# Substitutions in a nanobody against a Pseudomonas NUDIX hydrolase

An exposed leucine on a β-strand marks the centre of this site on a Pseudomonas NUDIX hydrolase, with a tyrosine beside it and an aspartate in the preceding loop. The binder is a nanobody. All structures and binding outcomes described here come from computation, not measurement.

Target sequence: MKLRATVICKRDGQVLYVRKPKSRWALPGGKIESGETPVQAAVRELSEETGLVNLDLLYLAAYEKDEVTHYVFMTQVPSSIEPSPQNEISACKWLASKNLGDLKASSATKTIVKSYALQG

Starting nanobody: EVQLVESGGRLVRTGGSLRLSCAASGFSVSGYQPGWFRQAPGKEREVVAAISGTGGITWHADFVKGRFTISRDNAKNTVYLQMNSLKPEDTAVYYCAAGDGNNPNPEYKYWGQGTQVTVSS

In silico complex, binder last:
Amino acid sequence: MKLRATVICKRDGQVLYVRKPKSRWALPGGKIESGETPVQAAVRELSEETGLVNLDLLYLAAYEKDEVTHYVFMTQVPSSIEPSPQNEISACKWLASKNLGDLKASSATKTIVKSYALQG
Amino acid sequence: EVQLVESGGRLVRTGGSLRLSCAASGFSVSGYQPGWFRQAPGKEREVVAAISGTGGITWHADFVKGRFTISRDNAKNTVYLQMNSLKPEDTAVYYCAAGDGNNPNPEYKYWGQGTQVTVSS
């Protein structure tokens, strides 16, 4: 069983996605490391992938698919803070919920967004 | 002893309003993330609304957006769900829950017994 922290970052009706070169789009997040709580991993992955720091996080749910458990968090990103690709990430983009169907992303990513982000 | 006790569920007509209360004892809701869930017969339990430990972020499921509002009163150690414009599909048992975001397993740790809401045509 793999454990991941996955973060829905919202701004103005849009959700933030990241990707590595030549990869599908995903929500910010990653593996929960030994000794780390899911929220600690969420904070760390946000910083490592997007440079976003000092954001309040809301835990929503655990989502399990294909022997991976996603601990799903949500945050609101103020307009004064701009995410930028960091480390292994080659691009960040904001996408309105109506365009989710065209997003090149895993089924897990699409299901998580449909369940928790299109609703609010 | 840690407890969450819901109250306020009852029969109401379509279009009506109802306020659910969730009193916490044995711990402080200000240090935890409260949420409201519901479960209709034959369906999986689903999250209705949640509020962050700081209170700076609220989330409401799309099926209740604009109709339900989660809130909390830390002085009374109580969480509320204001339910407006009720519909028959809102009929369910409503549960209060609290999660500890600092726990290695952040799932909602404490659960109430549930309170029945029935919305008639």

Residues are numbered sequentially along each chain, not by an antibody scheme. At the start, the nanobody's CDR2 loop covers target Asp56 and Leu58, while CDR1 and CDR3 meet target Tyr59. Each step alters the incumbent, the best design so far, and is compared with it. Substitutions always refer to the binder.

## Step 1. Ile57→Thr

Ile57 in CDR2 rests against target Asp56 and Leu58. With threonine in its place, predicted affinity is about the same, and the starting design remains the incumbent. Threonine keeps the Leu58 contact and hydrogen-bonds to Asp56, while binder Asp62 gains a hydrogen bond to the backbone of target Gln119. The polar gains may simply offset the loss of nonpolar surface.

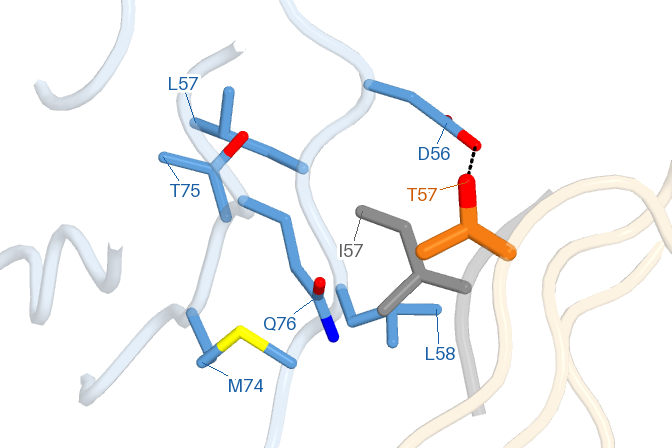
Ile57→Thr, with the old side chain in gray, the new one in orange, and target residues including Asp56, Leu58 and Gln76 in blue. These views use one predicted model apiece and draw its polar contacts as dashes; only those that persist from model to model count as bonds in the text.

## Step 2. Ala50→Val

Valine replaces Ala50, a small CDR2 residue lying against target Leu58. Predicted affinity hardly moves, so alanine stays. Valine meets the same leucine, and its extra methyl groups find no new partner.

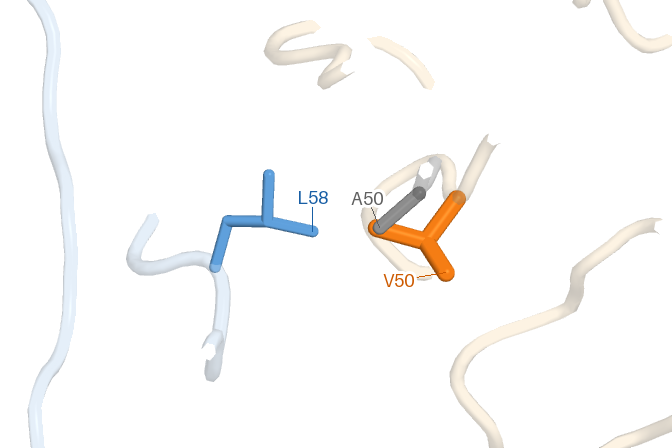
Ala50→Val beside target Leu58.

## Step 3. Trp59→Arg

Trp59 in CDR2 spans target Leu58, Leu60, Met74 and Tyr116 and hydrogen-bonds to the Tyr116 backbone. Exchanging it for arginine leaves predicted affinity essentially unchanged, and tryptophan is retained. Arginine holds only the Leu60 and Tyr116 contacts. Elsewhere, the backbone of binder Gly56 bonds to target Asp56, and binder Pro106 loses target Pro38. Arginine's long, flat-ended side chain may stand in for part of the ring.

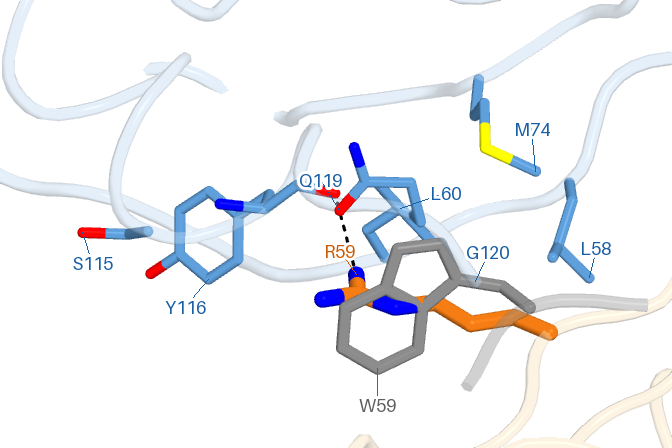
Trp59→Arg among target Leu58, Leu60, Met74 and Tyr116.

## Step 4. Thr58→Phe

Thr58 in CDR2, which only grazes target Leu58 and Met74, becomes phenylalanine. The substitution is predicted neither to stabilize nor to destabilize the complex and is set aside. The ring brushes the same residues and target Gln76, apparently too lightly to bury useful surface.

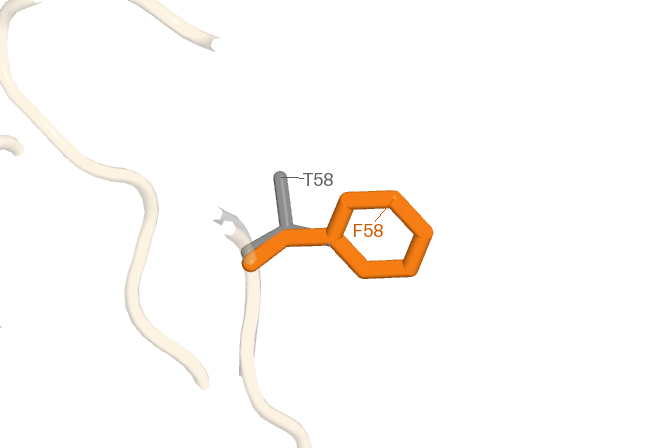
Thr58→Phe, with no target residue near enough to be drawn.

## Step 5. Ile57→Arg

Arginine now replaces Ile57, the CDR2 residue seated against target Asp56 and Leu58. Predicted affinity decreases sharply, and the incumbent stands. The variant has no reliable modelled placement, so its contacts cannot be read. A long, charged side chain plausibly fits poorly beside the target's leucine, even with an aspartate nearby.

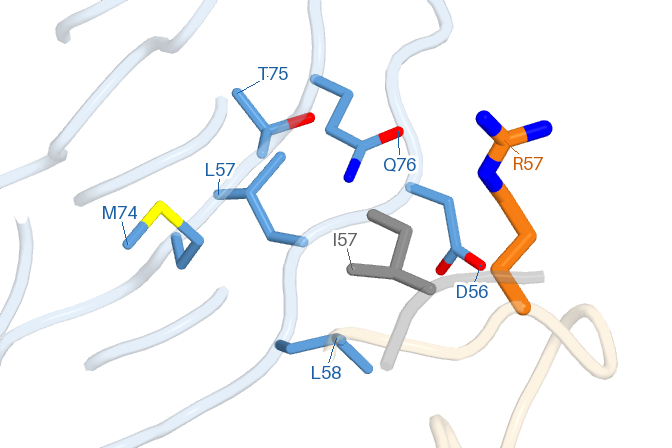
Ile57→Arg with target Asp56, Leu58, Met74 and Gln76.

## Step 6. Ile51→Pro and Tyr108→Asn

Proline replaces Ile51 in CDR2, which scarcely reaches target Leu58, and asparagine replaces Tyr108 in CDR3, which leans on target Tyr59. The pair is predicted to destabilize the complex greatly, and both are discarded. No dependable arrangement of the two proteins emerges. Proline could distort the backbone leading into CDR2, and asparagine gives up an aromatic surface, but their effects cannot be separated.

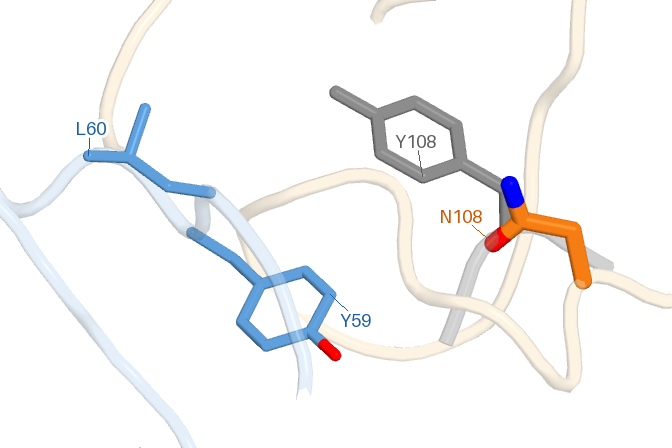
Tyr108→Asn near target Tyr59 and Leu60, with the variant laid onto the earlier design's pose.

## Step 7. Thr54→Ser

Thr54 in CDR2 hydrogen-bonds to target Asp56. Trimming it to serine makes no appreciable difference to predicted affinity, and threonine stays. Serine forms the same bond, suggesting that the methyl group contributes little.

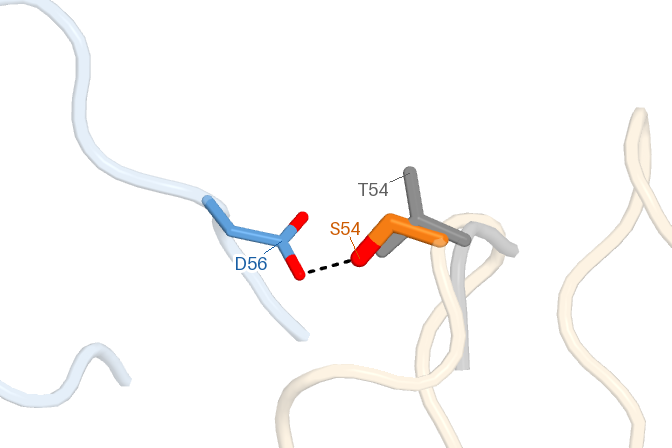
Thr54→Ser beside target Asp56.

## Step 8. Gly101→Leu

Leucine replaces Gly101 in CDR3, which makes only glancing contact with target Val39. Predicted affinity increases, and this variant becomes the incumbent. Leu101 lies against target Tyr59, probably burying aromatic surface that glycine cannot cover. The gain comes despite binder Lys65, in the framework, moving close to the like charge of target Lys10.

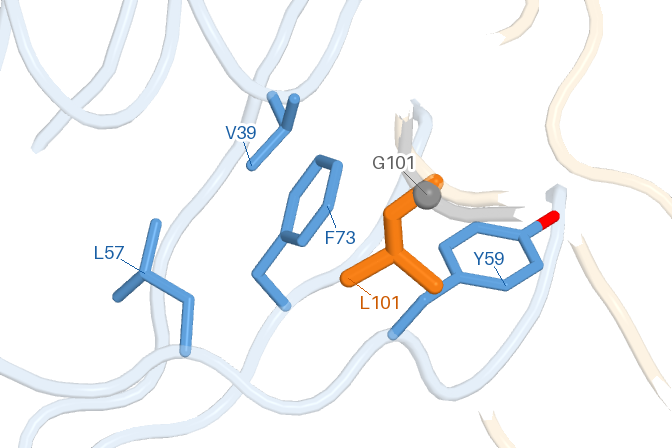
Gly101→Leu among target Val39, Leu57, Tyr59 and Phe73.

## Step 9. Leu101→Arg

Leu101, now resting on target Tyr59, is exchanged for arginine. This is predicted to destabilize the complex, so leucine is kept. Arginine trades the tyrosine contact for a salt bridge to target Asp56. Binder Trp59 also loses target Leu58, and the two lysines separate. An exposed salt bridge competes with water and seems to be worth less here than nonpolar packing.

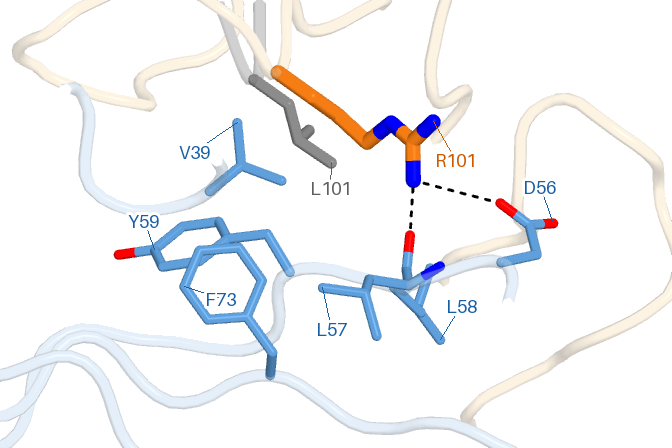
Leu101→Arg with target Val39, Asp56, Tyr59 and Phe73.

## Step 10. Gln33→Gly and Thr54→Arg

Gln33 in CDR1 lies across target Leu58 and Tyr59 and hydrogen-bonds to the Tyr59 backbone, while binder Thr54 touches and bonds to target Asp56. When they become glycine and arginine respectively, predicted affinity decreases, and neither is carried forward. Gly33 has no lasting contact, and Arg54 touches Asp56 without the hydrogen bond. Binder Tyr108 gains contact with target Tyr59, binder Trp59 loses Leu58, and the lysines part. Either substitution could account for the decline.

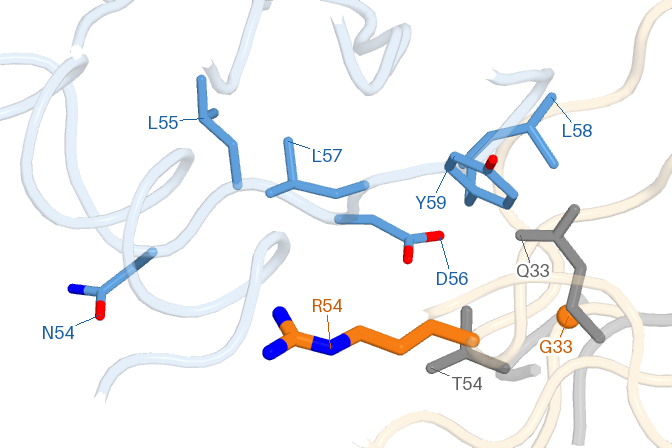
Gln33→Gly and Thr54→Arg along the target stretch that includes Asp56, Leu58 and Tyr59.

## Step 11. Gly56→Ala

Alanine replaces Gly56, a CDR2 residue just within reach of target Asp56. Predicted affinity holds steady, leaving the incumbent in place. The contact remains marginal, so the added methyl appears to have little to act on.

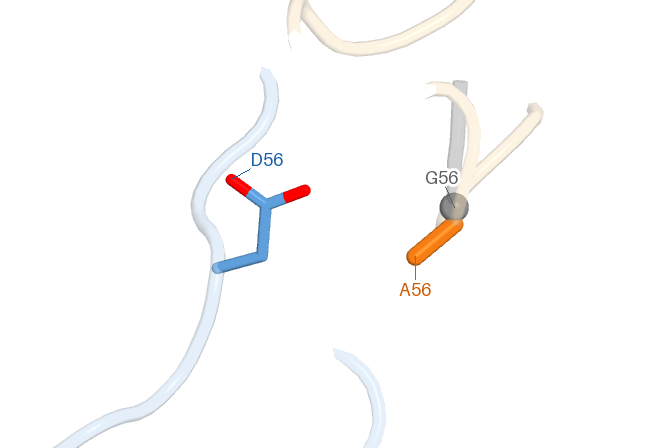
Gly56→Ala near target Asp56.

## Step 12. Asn102→Gln

Asn102 in CDR3 skims target Thr37 and Val39. Lengthening it to glutamine has no clear effect on predicted affinity, and asparagine remains. The longer amide engages those residues no more closely, as suits a position on the rim of the interface.

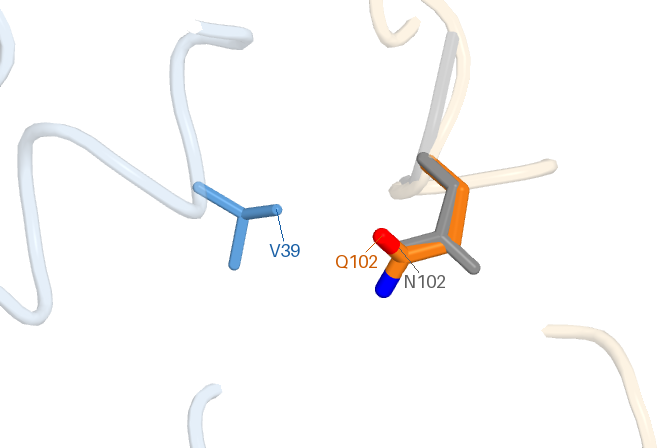
Asn102→Gln near target Val39.

## Step 13. Gln33→Thr

Gln33, with its hold on target Leu58, Tyr59 and the Tyr59 backbone, is now changed alone, to threonine. The substitution is predicted to destabilize the complex and is dropped. Threonine retains Leu58 but loses both the packing and the hydrogen bond at Tyr59. Again binder Trp59 leaves Leu58 and the lysines separate. Glutamine's length probably lets its amide reach the target strand, which neither threonine nor glycine can do.

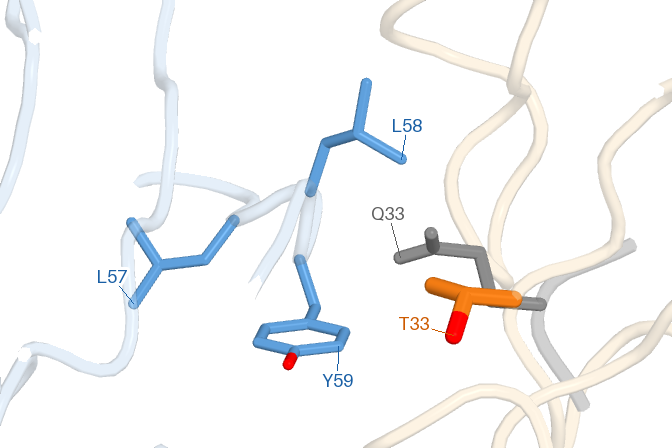
Gln33→Thr beside target Leu57, Leu58 and Tyr59.

## Step 14. Ile57→Leu

In the incumbent, Ile57 contacts target Asp56, Leu58 and Thr75. Its isomer leucine gives much the same predicted affinity and is not adopted. The new side chain meets target Asp56, Leu57, Leu58 and Gln76, and binder Ala50 settles against Leu58. The position seems to accept several compact, uncharged shapes.

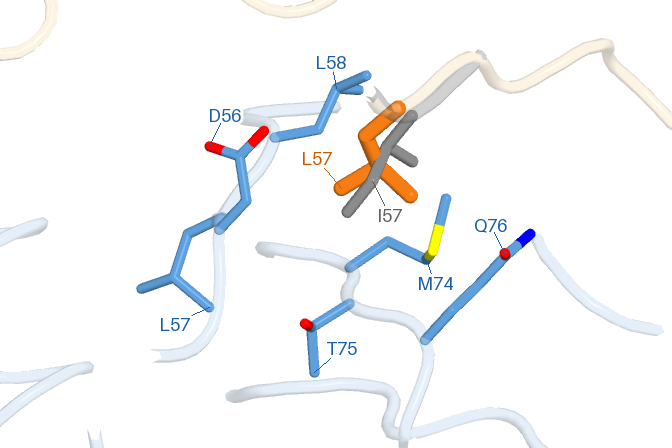
Ile57→Leu among target Asp56, Leu57, Leu58, Thr75 and Gln76.

## Step 15. Gly53→Arg

Arginine replaces Gly53, a CDR2 residue with no persistent target contact. The change is predicted to stabilize the complex, and Arg53 joins Leu101 in the incumbent. Arginine makes no persistent contact either, although the backbone of binder Pro106 gains a hydrogen bond to target Tyr59. An indirect effect on loop shape is possible, but the contacts do not establish a cause.

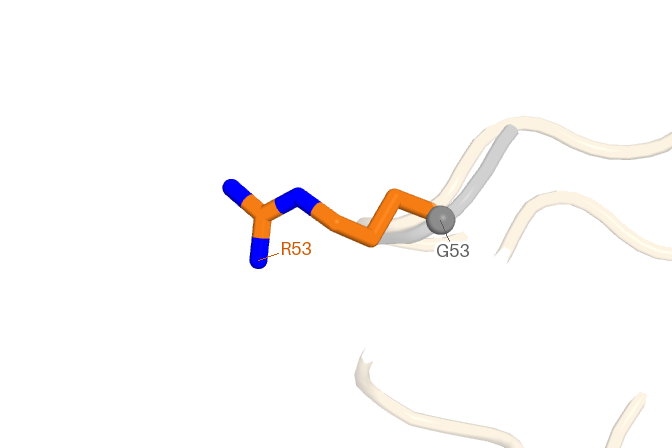
Gly53→Arg, with no target residue close enough to be shown.

## Step 16. Pro34→Met and Ile57→Thr

Methionine replaces Pro34 in CDR1, which has no regular target partner, and threonine replaces Ile57, which adjoins target Asp56, Leu58 and Thr75. Predicted affinity increases, and both enter the incumbent. Met34 also lacks a target partner. Thr57 hydrogen-bonds to the backbones of target Asp56 and Gln76 and nestles against Leu58, Met74 and Thr75. The backbone of binder Thr54 gains a bond to Asp56, while the bond from binder Pro106 disappears.

Threonine alone makes no difference in step 1, on an earlier background. Removing the proline may help the loops seat it more closely, but neither substitution can be credited separately.

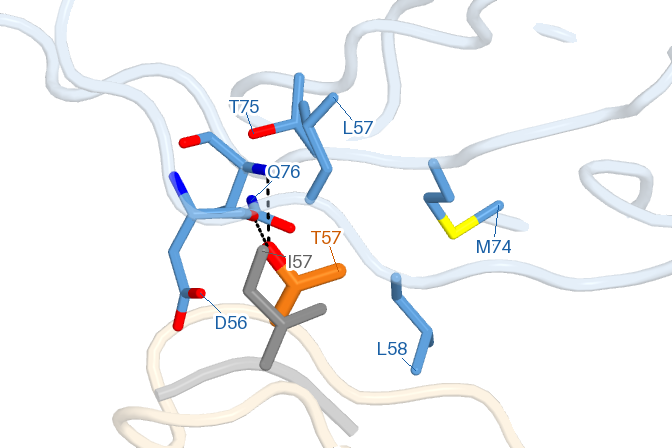
Ile57→Thr among target Asp56, Leu58, Met74, Thr75 and Gln76.

## Step 17. Ile51→Glu

Ile51, at the base of CDR2 and only faintly in touch with target Leu58, becomes glutamate. Predicted affinity decreases steeply, so isoleucine stays. Glutamate's own contact is just as faint, but the bonds from binder Thr54's backbone to target Asp56 and from binder Thr57 to target Gln76 are lost. Binder Leu101 gains contact with target Phe73. Isoleucine probably anchors CDR2 in the nanobody's core, where a charge is costly. That reading also fits the proline variant in step 6.

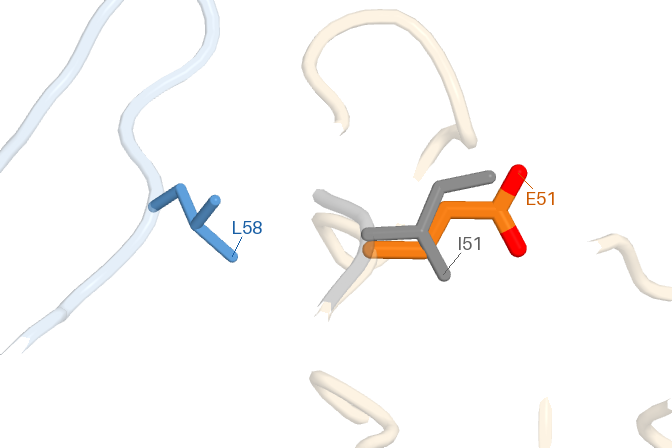
Ile51→Glu near target Leu58.

## Step 18. Ala50→Val

Ala50, still against target Leu58, is changed to valine in the present incumbent. This time the substitution is predicted to destabilize the complex, and alanine is kept. Valine maintains the leucine contact, but the backbone of binder Thr54 loses its bond to target Asp56. The starting design lacks that bond, which may explain why the same bulk is harmless in step 2: a more closely seated CDR2 has more to lose.

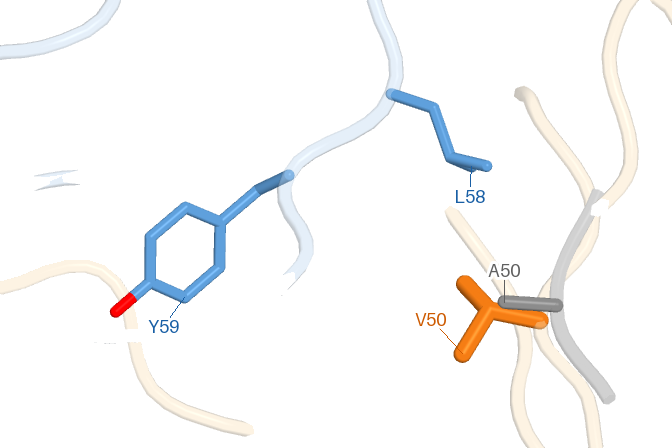
Ala50→Val beside target Leu58 and Tyr59.

## The resulting design

The best design is the incumbent from step 16, carrying Pro34→Met, Gly53→Arg, Ile57→Thr and Gly101→Leu. Its predicted affinity is far higher than that of the start, and its interface is modelled with confidence.

Final nanobody: EVQLVESGGRLVRTGGSLRLSCAASGFSVSGYQMGWFRQAPGKEREVVAAISRTGGTTWHADFVKGRFTISRDNAKNTVYLQMNSLKPEDTAVYYCAAGDLNNPNPEYKYWGQGTQVTVSS

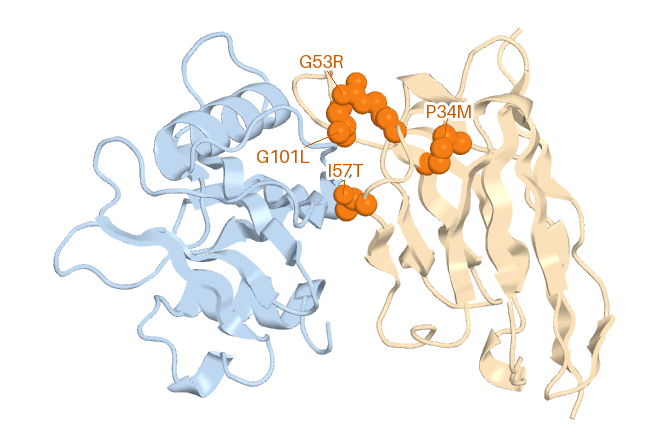
The final complex, with the target in pale blue, the binder in pale orange, and side chains that differ from the start as orange spheres.

## What this target wants from a binder

The predictions favor a binder that covers target Leu58 and Tyr59 and places neutral hydrogen-bonding groups around them. Binder position 33 is best served by glutamine, which reaches the strand backbone. Leucine at 101 supplies nonpolar contact with target Val39 and Tyr59, alongside binder Pro106 against target Pro38, Tyr59 and Tyr71.

In CDR2, the small hydroxyl-bearing residues Ser52, Thr54 and Thr57 engage target Asp56, and alanine at 50 leaves room for target Leu58. Binder Trp59 extends the interface to target Leu60, Met74 and Tyr116, although arginine is tolerated there. The favored design also has Ile51, Arg53 and Met34, whose contributions, where present, appear indirect. The substitutions tried at peripheral binder positions 56, 58 and 102 make little difference.

The predictions argue against arginine at binder positions 57 and 101, glutamate at 51, a shorter side chain at 33, and extra bulk at 50 once CDR2 is closely seated.